# Minibinder edits against a Methanothrix winged helix-turn-helix protein

The target was an ArnR1-like winged helix-turn-helix domain-containing protein from Methanothrix, possibly just one domain of it.

Target sequence: MNQKRRTNDIIASEILKLCMNGASKTRIIHKANLNFLSAKSHIESLMNNGLMEAVPTGSKVIYRTTPKGAELSRVFGQFHSEIDKLFSYA

Starting binder: VEDMKRALARAKRLSAEIRRILTKALNELIGDGKLGDAKDISDLMDKAFGNFDNDFAEIEEMIAEAEAAQ

Predicted complex (target, then binder):
């Protein structure tokens, strides 16, 4: 169980969830509480793995979660929910 | 106790699915020759699944304690 610091898998899951309907880099940085370099690294990794895509929209780029990314985000959400339930028994 | 065991089994199945999805992504990076990015993902996977295994061990102890208290 993570204490107060997010692991990279949690951060990646948050970004995938934020981008389900599309999000700008600025929104990802703000909502996922990341700095510019961390956001750039996560976005590039997610795109390289086919989990997220960049969609040019006019003069800016919107990042959108792919079907594969949505599947991963769903499974992570279910996993974290089960873990939270188990530790609540304590 | 049985509810805890069922939830643990579900969590383990979900972690296996996460590993499968991430392993496919890792293999695609290797196939594309992006070995630096592949190493970064592999390191993250090792840390994440280590954390999952620690959580599972802790929960298994909780279940054993609950069974002993019955």
């Amino acid at each position: 169980m993570n204490q107060k610091r997010r692991t990279n898998d949690i951060i990646a899951s948050e970004i995938l969830k934020l981008c389900m309907n599309g999000a700008s880099k600025t929104r990802i940085i703000h909502k996922a509480n990341l700095n510019f370099l961390s956001a750039k690294s996560h976005i590039e990794s997610l795109m390289n793995n086919g989990l997220m895509e960049a969609v040019p929209t006019g003069s800016k780029v919107i990042y959108r979660t792919t079907p594969k990314g949505a599947e991963l985000s769903r499974v992570f959400g279910q996993f974290h929910s089960e873990i939270d339930k188990l530790f609540s028994y304590a | 106790v049985e509810d805890m065991k069922r939830a643990l089994a579900r969590a383990k199945r979900l972690s296996a699915e996460i590993r499968r999805i991430l392993t496919k992504a890792l293999n695609e990076l290797i196939g594309d020759g992006k070995l630096g990015d592949a190493k970064d993902i592999s390191d993250l996977m090792d840390k994440a699944f280590g954390n999952f295994d620690n959580d599972f061990a802790e929960i298994e102890e909780m279940i054993a304690e609950a069974e002993a208290a019955q």

Every structure and binding effect described here was predicted by computer rather than measured.

## Along the two binder helices

The first candidate combined L14I and D37T and scored below the starting baseline. Binder L14, in helix 1, had rested against target V75, Q78 and F79, while D37, in helix 2, had hydrogen-bonded to target N48. The edited binder could not be placed reliably, so there were no new contacts to compare, and neither edit could be blamed alone.

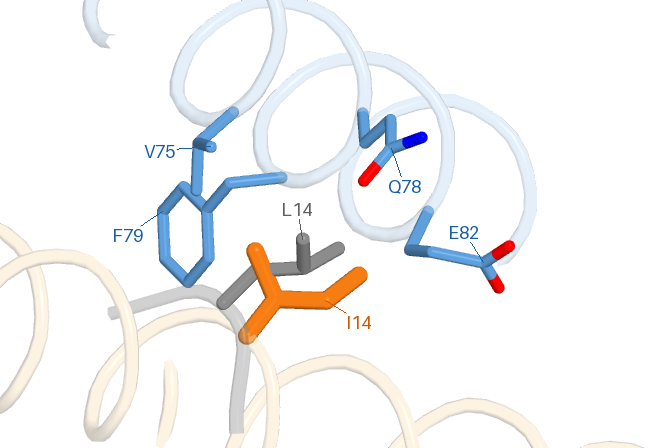
L14I is shown with the old side chain in gray, the new one in orange, and target V75, Q78, F79 and E82 in blue. Only one of the repeated predictions is pictured each time, with dashes for its possible hydrogen bonds; the text follows the consensus of the predictions, so the two can differ.

With A25I and K47E, the modelled interface improved. In helix 1, A25 had only grazed target N49, whereas I25 lay against target K68. In helix 2, K47 had lacked a steady partner, and E47 just reached target N8. Binder L22 also gained contact with target L72. Fuller nonpolar packing may have helped, though the charge reversal could also have contributed. Both edits entered the baseline.

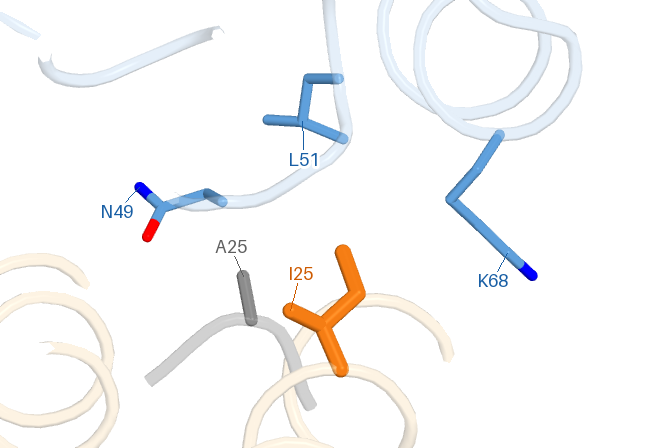
A25I is shown with target N49, L51 and K68.

D3W scored level with the baseline and was not kept. Near the start of helix 1, aspartate had only brushed target Y89, while tryptophan lay against both L86 and Y89. Extra hydrophobic contact at this edge apparently added little.

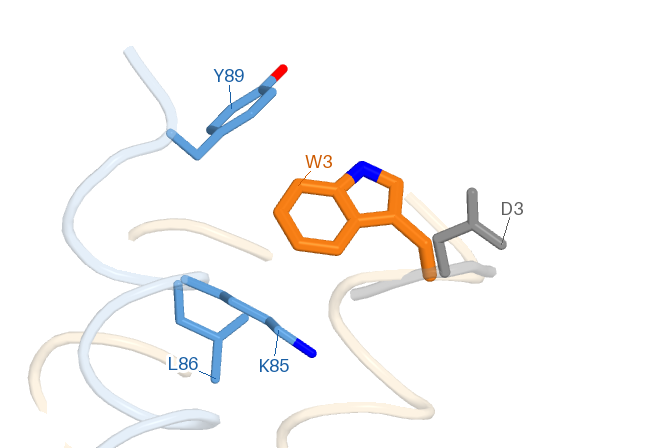
D3W appears beside target K85, L86 and Y89.

The predicted effect of M62A was neutral, so methionine stayed. Shortening this side chain late in helix 2 removed its contacts with target F87 and A90, and binder F52 lost touch with target F76. Those contacts seemed dispensable here.

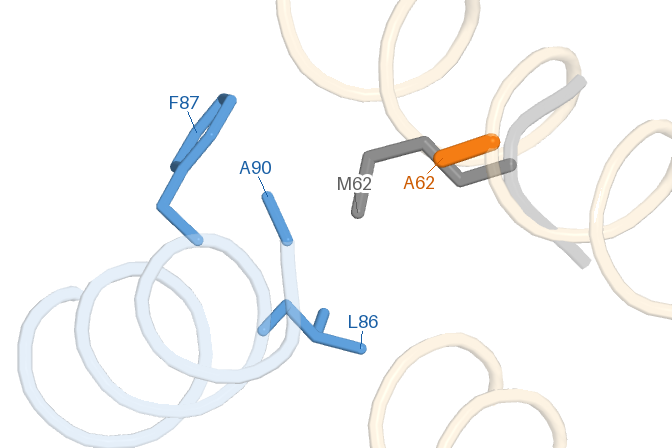
M62A is drawn with target L86, F87 and A90.

Pairing R19E in helix 1 with N54D in helix 2 left the prediction about the same, and neither was retained. Neither position held a steady contact with the target before or after, which may explain why the added negative charge was tolerated.

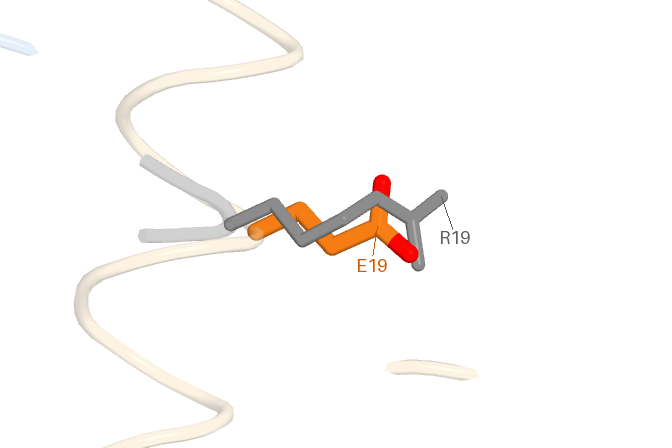
R19E is shown with no target residue close enough to draw.

## Around target F79, E82 and F87

A11E made the binder less likely to bind, by the model, and was dropped. The small helix 1 alanine had sat against target F79. Glutamate kept that contact and reached target E82 and I83, but brought its negative charge close to E82. Binder R10 stopped packing against E82, although binder D55 gained contact with I83. Charge repulsion and the cost of burying a carboxylate probably outweighed the added contact.

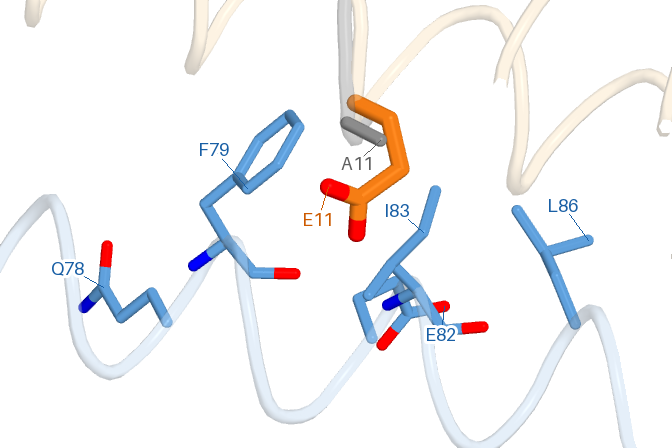
A11E appears among target Q78, F79, E82, I83 and L86.

The candidate carrying L14Y and I41K scored far below the baseline and was discarded. Tyrosine kept leucine's contacts with target V75, Q78 and F79 and added E82. In helix 2, I41 had packed against target N49, which lysine scarcely reached. Binder L8 gained target L86, but F52 lost target F76, and D55 and E58 lost target F87. The bulky ring may have shifted the helices, though its effect could not be separated from the lysine's.

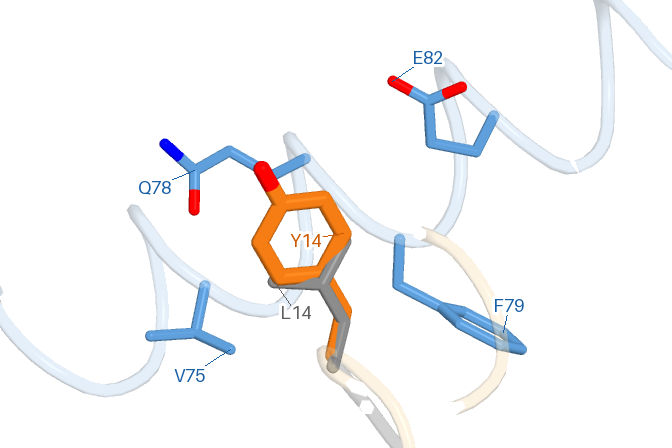
L14Y is shown with target V75, Q78, F79 and E82.

R10K made no appreciable difference to the prediction, and arginine remained. Lysine preserved the packing and salt bridge from helix 1 to target E82, without arginine's close approach to the like-charged target K85. Either positive side chain seemed adequate.

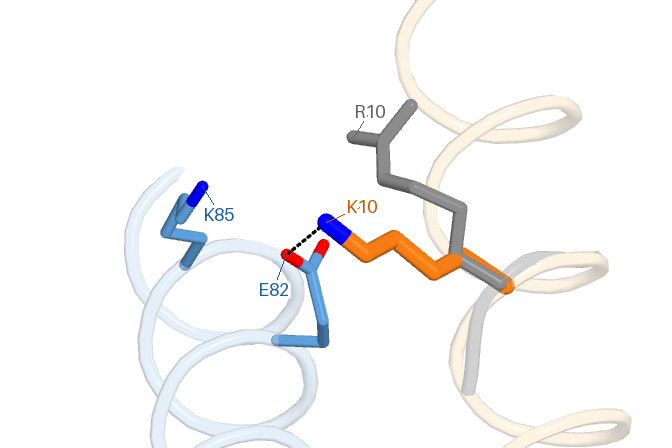
R10K is drawn beside target E82 and K85.

With E58D, the binder was about as likely to bind, by the model, and the edit was left out. Both acidic side chains leaned from helix 2 onto target F87, suggesting that this contact did not need glutamate's extra length.

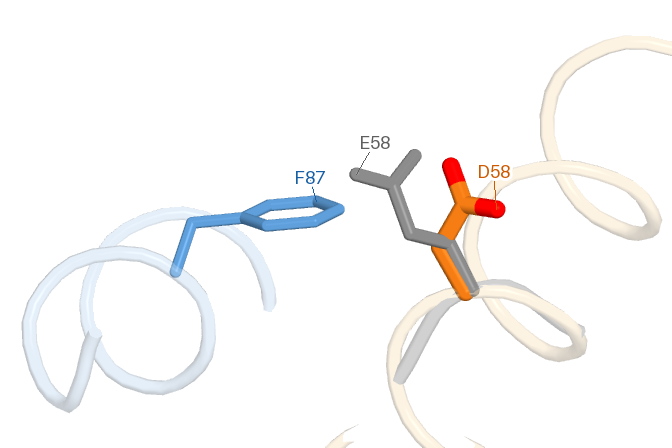
E58D appears next to target F87.

## Helix 2, from target D9 to A90

L44F had a large positive predicted effect and joined the baseline. Leucine had made no steady contact with the target, whereas phenylalanine settled against target N8, D9, A12 and F76. Binder I25 also gained target L51, and binder F52 traded target F76 for D9. The larger ring plausibly filled a space that leucine could not, bridging the target's early helix and the helix carrying F76.

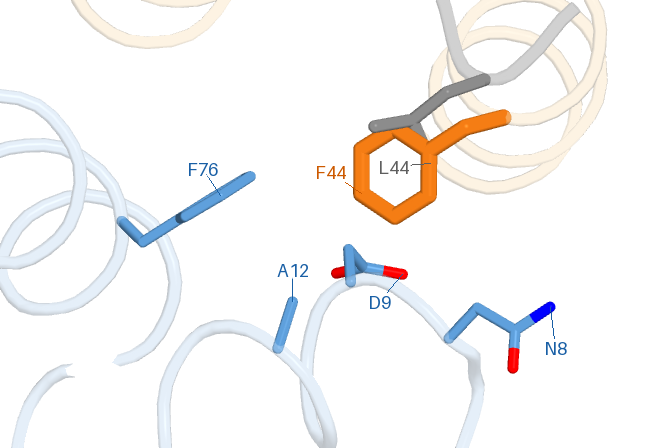
L44F is shown with target N8, D9, A12 and F76.

M62L scored about even with the new baseline and was not adopted. Leucine touched target F87 and A90 just as methionine had. Together with the alanine result, this suggested an undemanding position.

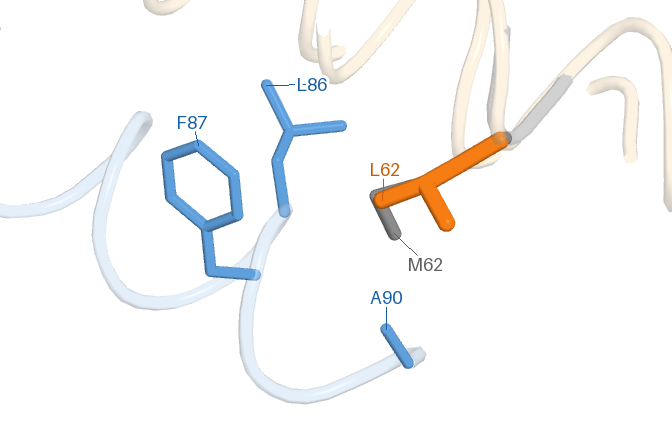
M62L is drawn near target L86, F87 and A90.

Under F44Y, the modelled interface deteriorated sharply, so phenylalanine stayed. Tyrosine still contacted target D9 and F76, and even hydrogen-bonded to D9, but no longer lay against N8 or A12. Binder E47 lost its hydrogen bond to target N8, and binder D37 and F52 lost packing against target N48 and D9, respectively. The added hydroxyl probably pulled the ring out of a snug fit, at a cost the new hydrogen bond could not repay.

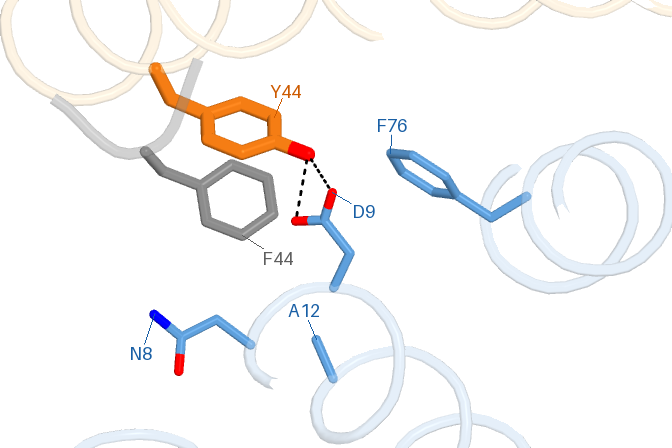
F44Y appears with target N8, D9, A12 and F76.

## Helix 1, from target K68 to F79

E28A was neutral in its predicted effect and was not carried forward. Alanine gave up the salt bridge to target K68 and made no steady contact in its place. Salt bridges at an interface's edge often contribute little because water competes for both charges, which may have applied here.

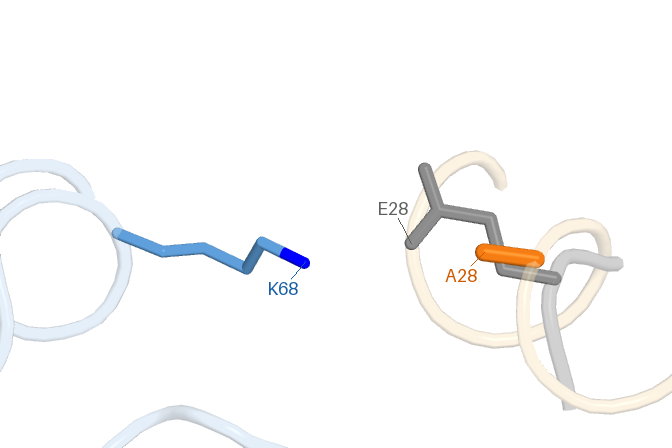
E28A is shown beside target K68.

Together, L14P and E17D left the binder far less likely to bind, by the model, and both were dropped. Proline retained target Q78 and F79 but lost V75. D17 still touched V75, without glutamate's closeness to the negative target E71. Helix 2 contacts also shifted: binder F56 lost target I83, while F44 gained a backbone hydrogen bond to target N8, and E47 and N51 gained packing against target N8 and T7, respectively. Proline lacks the backbone NH that a helix needs, making distortion a likely cause, though the edit was not tested alone.

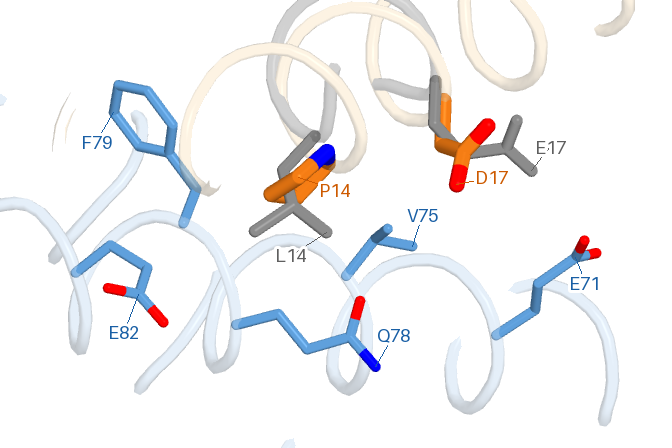
L14P and E17D are drawn with target E71, V75, Q78, F79 and E82.

## Helix 2 near target N49 and T7

I41L scored above the baseline and was kept. Leucine only skimmed target N49, where isoleucine had packed, but binder D37 gained a hydrogen bond to target N48. Leucine's different branching and greater helix preference may have positioned this stretch better. Looser contact with N49 did not itself explain the gain, since lysine had loosened it too.

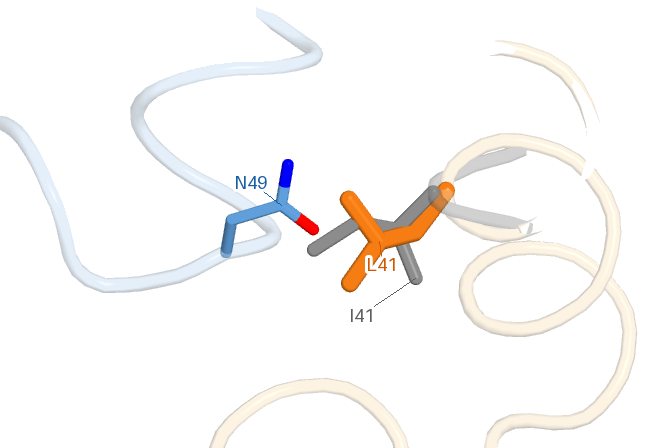
I41L appears next to target N49.

After N51W, the modelled interface was no better or worse, and asparagine stayed. N51 had made only glancing contact with target T7, while tryptophan lay against M1 and T7, and binder A48 gained target D9. Contacts near a possibly mobile chain end may have been worth little.

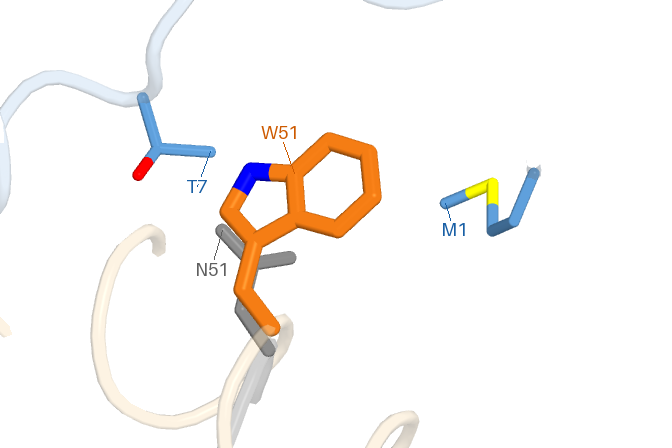
N51W is shown with target M1 and T7.

## What the target wants from a binder

The best design carried A25I, I41L, L44F and K47E. It scored far above the start, with a confidently predicted interface.

Final binder: VEDMKRALARAKRLSAEIRRILTKILNELIGDGKLGDAKDLSDFMDEAFGNFDNDFAEIEEMIAEAEAAQ

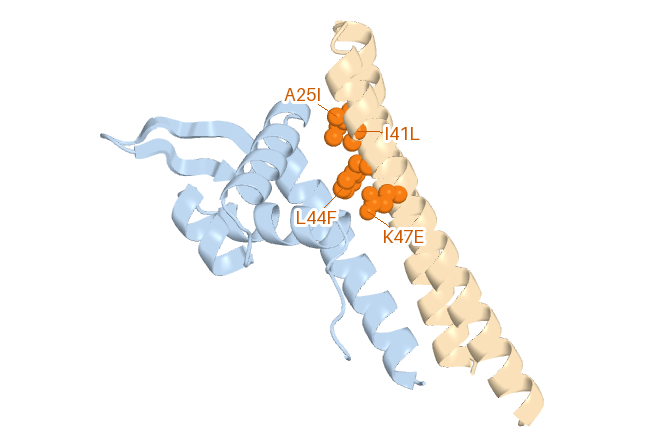
The whole final complex is shown with the target in pale blue, the binder in pale orange, and side chains that differ from the start as orange spheres.

The predictions favored a largely nonpolar face along the target's L72 to F87 stretch. Binder A7, A11, L14, I18, I21 and L22 supplied it from helix 1, and F52, F56 and I59 from helix 2, though most were never varied. The clearest preference was phenylalanine at binder position 44, against target N8, D9, A12 and F76, where leucine and tyrosine both fared far worse. Leucine was preferred at 41, and I25 and E47 were favored as a pair. Polar contacts ran from binder D37 to target N48, from E47 to target N8, and from arginine or lysine at 10 to target E82.

The predictions disfavored glutamate in place of the small A11, beside target F79 and E82. They also supported keeping binder L14, although each replacement came with a second edit. Tryptophan at binder position 3 or 51 added contact without predicted benefit, and positions 19, 28, 54, 58 and 62 tolerated the edits tried.